Mutating a nanobody against a DUF2147 domain-containing protein

The nanobody covered a patch of beta strands and adjoining loops on a DUF2147 domain-containing protein from a Lentisphaerota bacterium. Acidic and basic side chains lay close together there, beside a tryptophan and a phenylalanine. Nothing here was measured: effects on binding were inferred from computed structures of the complex and ratings of their interfaces.

Target sequence: MMVLLAVAFGALPVWAGPKWKNLGDFTADGQAKEIAVGREISEIAIDVKEGSVIINTLWVREGAAKTEYTVGKRMNKGDATHFIKLGGKRMVTGFRISDGARGRYRVSVK

Starting nanobody: QVQLVESGGGLVQAEGSLRLSCLVSGDIFDDTVLGWYRQAPGKQREFVARIFWDGDTDYADSVRGRFTISKDNSKKTLYLQMGSLQPEDTAVYYCRLVHYDSYWGQGTQVTVSS

Structure prediction before any mutation:
């Protein structure tokens, strides 16, 4: 559960810039995942939460435009975060992810 | 650059407790994934616990319920509270910071005697 920042008396805390936002946890059951984004992002992070996961491809949708990113490897719980850099801020409408290996993973954006 | 220094290891009796600390020096601590890993003699390094940028945590099955990971952003310090320690927990414990690249500490020895 995400914790909302409370506004303190006096100077308002200002976000120091973009922070990672969790878009959800998913089971890598081989069914494509369609994830709504609807925000400007520059990076994607994938972390394996349980077991093992294969991410075959991740499509980034910008309205009608689509960009495919191939991951194509097995990742295990405890492996370093897998990062995908988009090459600058882009208004991403959503993702489509092809996965496998039955583990669980988290998708975050920034 | 980023440096990680573990402390708090030592010799402890079975069923005992220890608290490990990892001090991060450098400009990055927020916006990172921080974790503990361990390596027993003759074994590969294995995941123990980690804490994400949003405070969510993961644990290896073998330590879930016995170990607690936490951090103090103001002190740039990662912690591992280890309880109900068993001889099988004997290992060198390493902290890791992930911020695109991975950064590792030098490790601290934990030895659990029966």

Numbering runs sequentially along each chain and follows no antibody scheme. The binder met the target with its three variable loops (CDR1, CDR2 and CDR3) and part of its framework. Each mutant was built from and compared with the best design so far, called the parent sequence.

1. The Arg50Ile/Tyr59Glu mutant was set against the parent sequence, and its predicted binding was far inferior. In the binder's CDR2, Arg50 had formed a salt bridge with target Asp47 and hydrogen bonds to the backbone of Val48 and Asp79, while Tyr59 had bonded through its own backbone to target Lys77. The mutant could not be placed reliably. Isoleucine cannot supply arginine's polar contacts, a plausible cause, although the mutations were not separated.

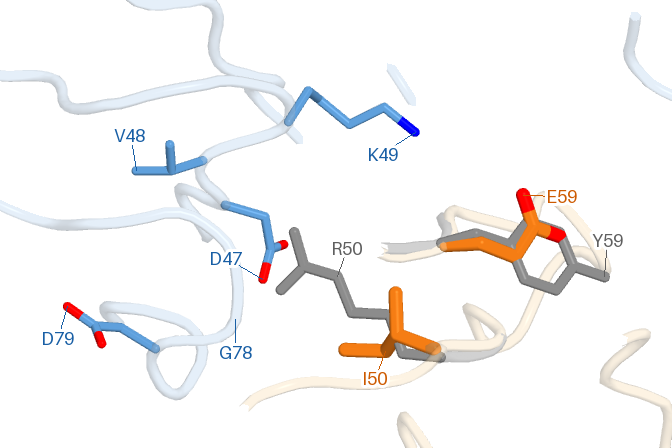
Arg50Ile and Tyr59Glu are laid onto the parent's pose near target Asp47, Val48, Lys49, Gly78 and Asp79, with old side chains gray, new ones orange and target residues blue. The close-ups each come from a single predicted structure, whose polar contacts are dashed; the description keeps to bonds found in a majority of the models.

2. The binder bearing Arg96Ser and Tyr100Phe was predicted to stick far worse than the parent sequence. In CDR3, Arg96 had rested against target Ala80, and Tyr100 had hydrogen-bonded to target Glu43 while lying against Glu43, Phe83 and Lys85. No trustworthy complex emerged. Losing the tyrosine hydroxyl, the reach of the arginine, or both could have been responsible.

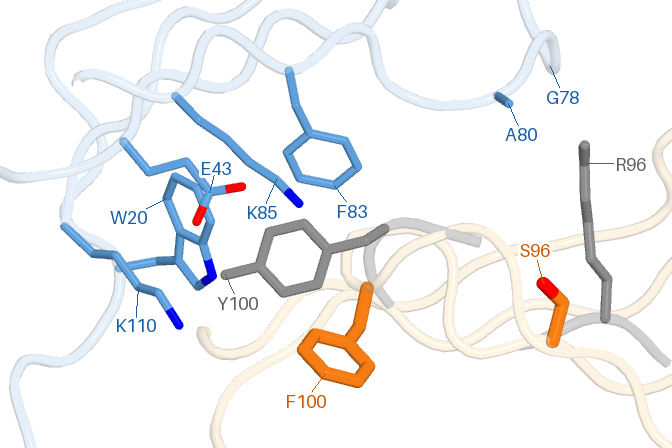
Tyr100Phe and Arg96Ser are shown with target Glu43, Ala80, Phe83 and Lys85.

3. In the model, Asp58Leu with His99Tyr appeared to leave the binder better at binding the target. In CDR2, position 58 gave up a salt bridge to target Lys49, but the leucine lay against both Lys49 and Lys77, whose long hydrocarbon stems can suit a nonpolar neighbor. In CDR3, His99 had lacked a steady contact, whereas Tyr99 hydrogen-bonded to target Glu43 and Lys110 and leaned on Phe83. Those new contacts looked the likelier source of the gain, though the pair alone could not prove it. Both mutations were carried forward.

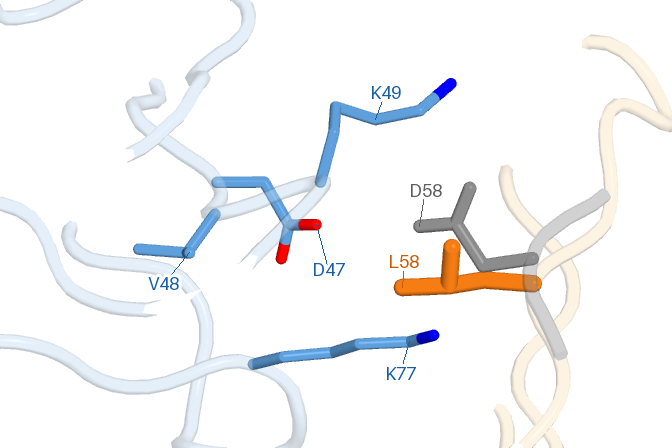
Asp58Leu is shown beside target Asp47, Val48, Lys49 and Lys77.

4. Against the target, the Arg50Thr/Tyr99Val form performed far worse than the parent sequence in the prediction. It had no dependable pose, so only the old contacts could be read. Threonine was probably too short to replace the links from binder Arg50 to target Asp47 and the Gly78 and Asp79 backbone, and valine had no hydroxyl to offer target Glu43 or Lys110.

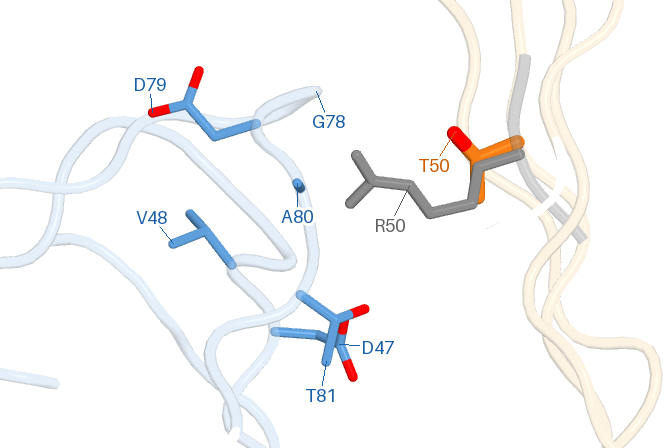
Arg50Thr is shown with target Asp47, Val48 and the loop from Gly78 to Thr81.

5. With Phe52His and Tyr99Trp, the modelled binder held the target far less firmly. In CDR2, His52 kept the phenylalanine's contact with target Asp47 and added a hydrogen bond to it. Trp99, however, only grazed target Phe83 and lost the bonds to Glu43 and Lys110, and packing against target Trp20, Thr81 and Lys77 was lost elsewhere. The contacts pointed toward position 99 without clearing the histidine.

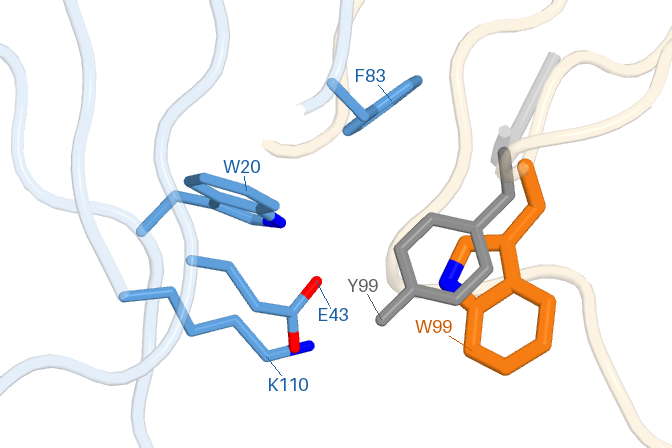
Tyr99Trp is shown among target Trp20, Glu43, Phe83 and Lys110.

6. When the Arg50Phe/Tyr99Arg mutant was compared with the parent sequence, its computed binding proved far inferior. The prediction did not settle on a credible arrangement. Phenylalanine at binder position 50 offered bulk but no charge for target Asp47, and arginine at 99 replaced the ring that had rested on target Phe83. Either loss might have been enough.

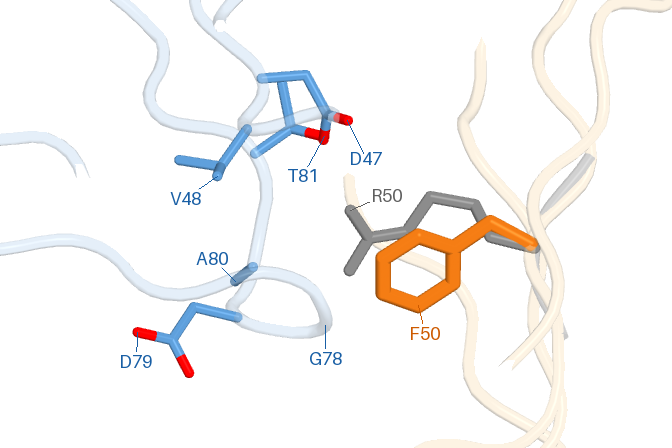
Arg50Phe is laid onto the parent's pose beside target Asp47, Val48, Gly78 and Asp79.

7. The binder bearing Tyr99Trp alone was expected to stick far worse than the parent sequence. The tryptophan made no lasting contact where tyrosine had engaged target Glu43, Lys110 and Phe83, and binder Trp53 also came away from Phe83. This isolated position 99 and showed that Tyr99Trp could account for the fifth mutant's result. Being aromatic was apparently insufficient without tyrosine's size and hydroxyl.

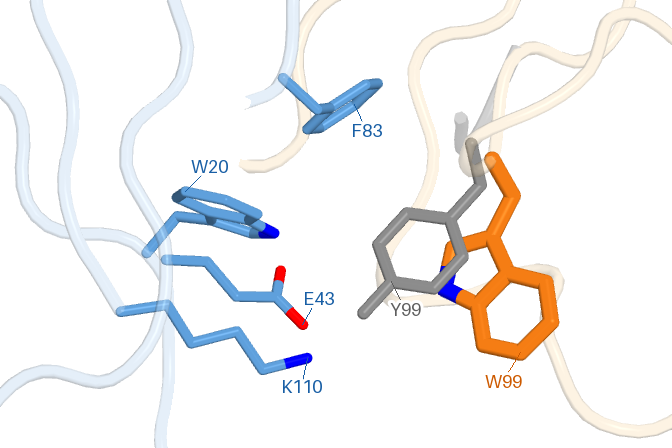
The single mutation Tyr99Trp is shown with target Trp20, Glu43, Phe83 and Lys110.

8. Thr32Ser with Tyr59Gly appeared, in the model, to make the nanobody a better binder. Position 32 in CDR1 had no steady target contact before or after, and position 59 kept its backbone hydrogen bond to target Lys77, which needs no side chain. Elsewhere, binder Tyr99 settled against target Glu43, while binder Asp31 lost its packing with target Trp20. These small shifts did not clearly explain the gain. Both mutations joined the parent sequence.

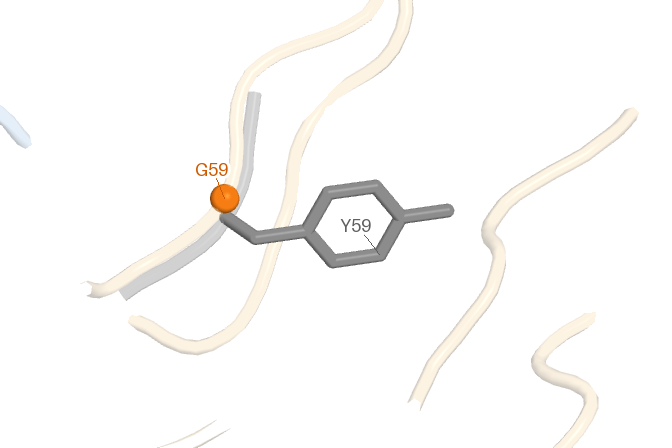
Tyr59Gly is shown with no target residue near enough to be drawn.

9. The Asp31Phe/Trp53Ile form was predicted to perform far worse against the target than the parent sequence. In CDR1, Asp31 had made a salt bridge with target Lys110 and a backbone hydrogen bond to Trp20. In CDR2, Trp53 had spread across target Trp20, Ala45, Phe83 and Ser108. No reliable pose was found, and the lost charge and the lost broad ring were both reasonable suspects.

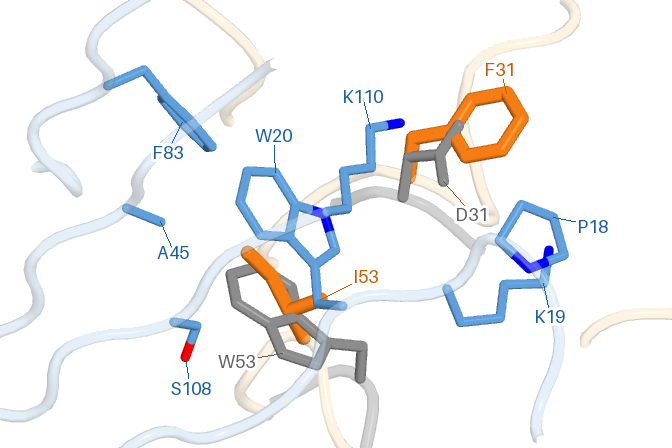
Trp53Ile and Asp31Phe are shown with target Trp20, Ala45, Phe83, Ser108 and Lys110.

10. With Phe52Asp, the binder held the target about as firmly in the model. Position 52 exchanged packing against target Asp47 and Arg106 for a salt bridge with Arg106. Meanwhile, binder Asp54 lost its own bridge to that arginine, and binder Arg50 lost touch with target Gly78. The new charge pair seemed merely to replace an existing one, and the mutation was not kept.

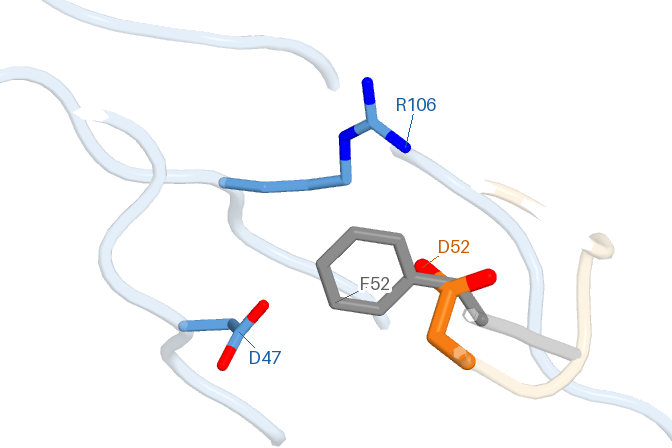
Phe52Asp is shown next to target Asp47 and Arg106.

11. Set against the parent sequence, the Gly59Pro/Tyr99Asn mutant showed far inferior predicted binding. It could not be positioned with any certainty. Proline restricts the backbone and lacks an amide hydrogen, which may have disturbed the bond to target Lys77. Asparagine, although polar, probably lacked the length and ring with which binder Tyr99 had reached target Glu43 and Phe83.

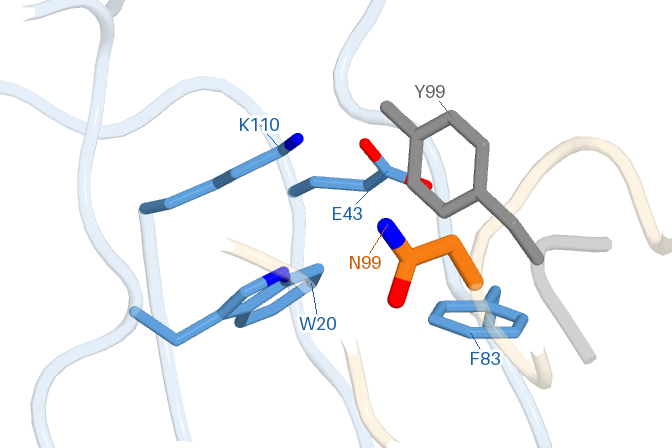
Tyr99Asn is shown among target Trp20, Glu43, Phe83 and Lys110.

12. The binder bearing Trp53Phe and Leu58Asp was computed to stick about as well as the parent sequence, which stayed in place. Phe53 covered the same target residues as tryptophan (Trp20, Ala45, Phe83 and Ser108), suggesting that a smaller aromatic ring could serve. Asp58 still touched target Lys77 but no longer Lys49. Restoring this aspartate at no net cost hinted that Tyr99 had driven the third mutant's gain, unless the two mutations here offset each other.

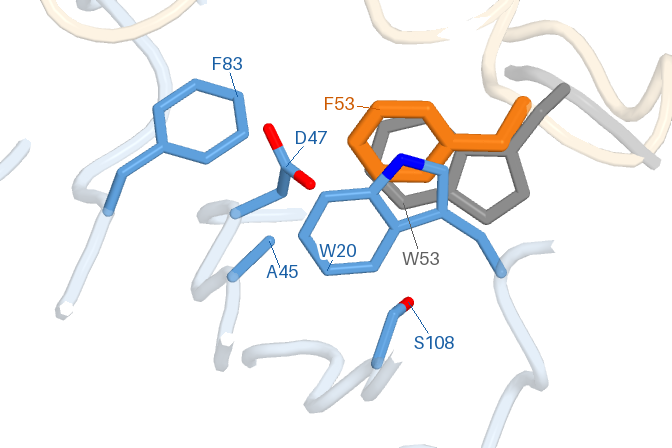
Trp53Phe is shown with target Trp20, Ala45, Asp47, Phe83 and Ser108.

13. In the model, Leu58Gly with Gly59Phe appeared to leave the binder no better or worse. Gly58 gave up leucine's contacts with target Lys49 and Lys77, while Phe59 preserved the backbone bond to Lys77. The leucine therefore seemed dispensable, at least beside this phenylalanine. Neither mutation was retained.

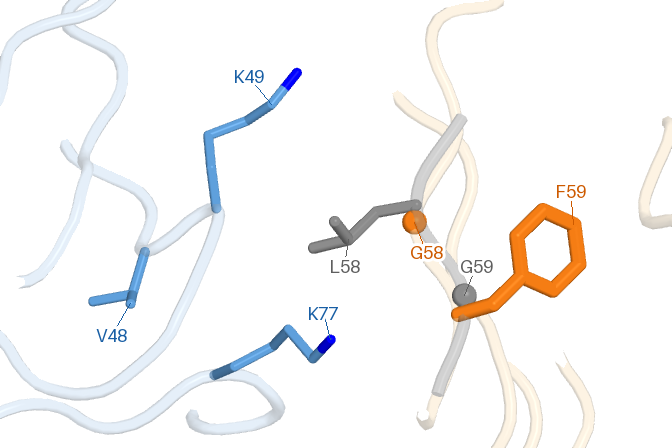
Leu58Gly and Gly59Phe are shown near target Val48, Lys49 and Lys77.

14. Against the target, the Tyr99Arg/Ser102Gly form did far worse than the parent sequence in the prediction. Arg99 left target Glu43 and found a salt bridge with Asp47, hydrogen bonds to Thr81 and Ser108, and packing against Trp20, Thr81 and Phe83. In CDR3, Gly102 lost serine's faint contact with target Ala80. The binder also shifted, parting its Asp31, Val33 and Trp53 from target Lys110, Thr81 and Ala45, respectively. The arginine's new partners may have come at the expense of the wider fit.

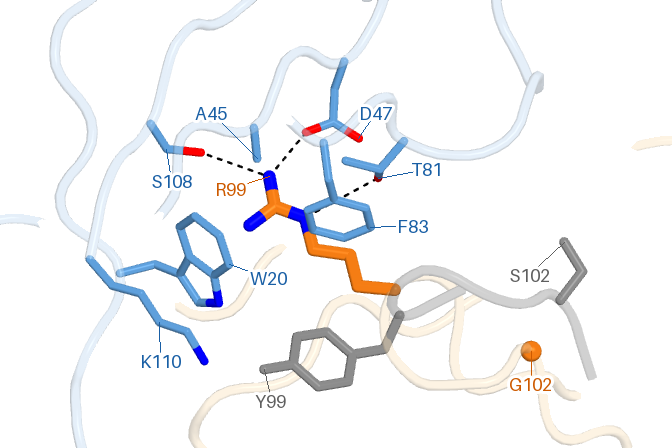
Tyr99Arg and Ser102Gly are shown with target Trp20, Asp47, Thr81, Phe83 and Ser108.

15. With Ser32Val and Gly59Tyr, the binder was predicted to hold the target less firmly. Position 32 still made no steady contact, and the backbone of 59 still bonded to target Lys77. Binder Tyr99 stopped packing against target Glu43, but that had also happened without penalty in the thirteenth mutant, so the contacts left the decline unexplained. As in the eighth mutant, positions 32 and 59 changed together and could not be told apart.

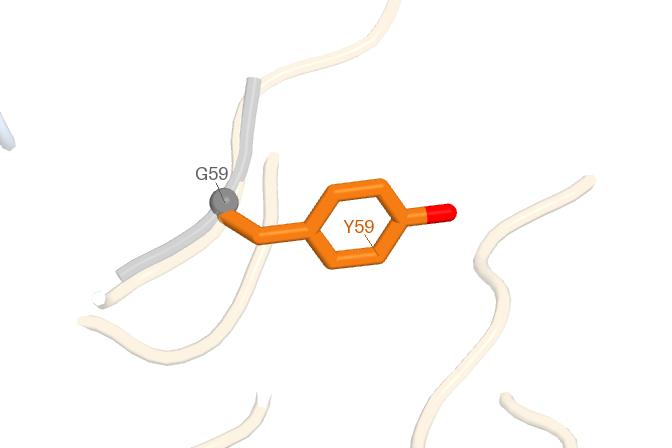
Gly59Tyr is shown without target residues, as none lies close enough.

16. The Asp56Glu mutant was compared with the parent sequence, and its computed binding was essentially indistinguishable. The longer CDR2 side chain kept the salt bridges to target Lys49 and Arg106, but it no longer lay against Arg106 and came near the like charge of target Asp25. Framework Asp61 of the binder also lost its bridge to target Lys77. Charge seemed to matter more than length at position 56, and the aspartate stayed.

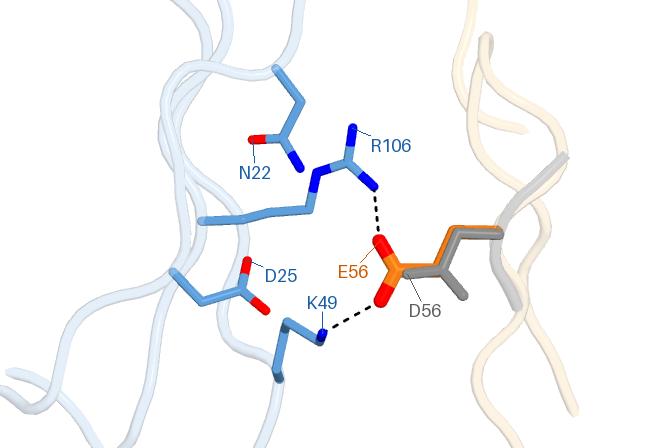
Asp56Glu is shown with target Asn22, Asp25, Lys49 and Arg106.

17. The binder bearing Phe52Leu was predicted to stick better than the parent sequence. Leu52 remained against target Asp47 but no longer touched Arg106. Binder Arg50 lost its bonds to the target's Gly78 and Asp79 backbone and came near the like-charged Lys49, while keeping its salt bridge with Asp47. Leucine may have fitted this spot more comfortably than a rigid ring, but the contacts did not account for the improvement. The mutation was kept.

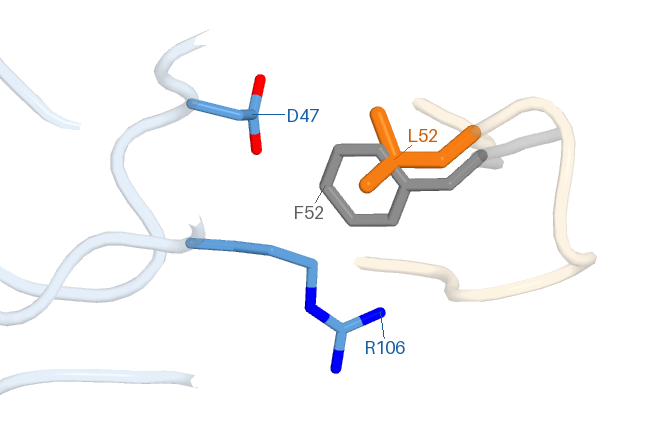
Phe52Leu is shown beside target Asp47 and Arg106.

The best design overall was the seventeenth mutant, which carried Thr32Ser, Phe52Leu, Asp58Leu, Tyr59Gly and His99Tyr. Its predicted binding was far better than that of the starting nanobody, and its interface was modelled with confidence.

Final sequence: QVQLVESGGGLVQAEGSLRLSCLVSGDIFDDSVLGWYRQAPGKQREFVARILWDGDTLGADSVRGRFTISKDNSKKTLYLQMGSLQPEDTAVYYCRLVYYDSYWGQGTQVTVSS

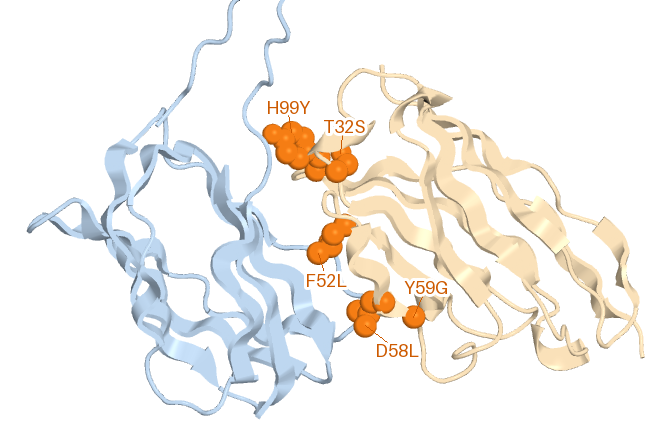
The whole final complex is shown with the target pale blue, the binder pale orange and the side chains that differ from the start as orange spheres.

Taken together, the predictions favored aromatic side chains over the target's Trp20 and Phe83, with complementary charges around them. The clearest preference was for tyrosine at binder position 99, where its ring met target Phe83 and it could hydrogen-bond to Glu43 and Lys110. Every mutant that replaced it fared far worse, although only tryptophan was tested alone. The predictions also favored keeping Arg50 opposite target Asp47, Tyr100 against Glu43 and Phe83, Asp31 beside Lys110, and tryptophan or phenylalanine at 53, all on the evidence of paired mutations. Either acid at binder position 56 suited target Lys49 and Arg106.

There was more freedom elsewhere in CDR2. Leucine did best at 52, position 58 accepted quite different residues in the pairs tried, and 59 worked through its backbone, with glycine favored when accompanied by Ser32. The models argued against removing the charge at 50, the tyrosine at 99 or the ring at 53, and they cast suspicion on proline at 59. They also gave no reward for new salt bridges that displaced an existing one or came with a shift in the binder's pose.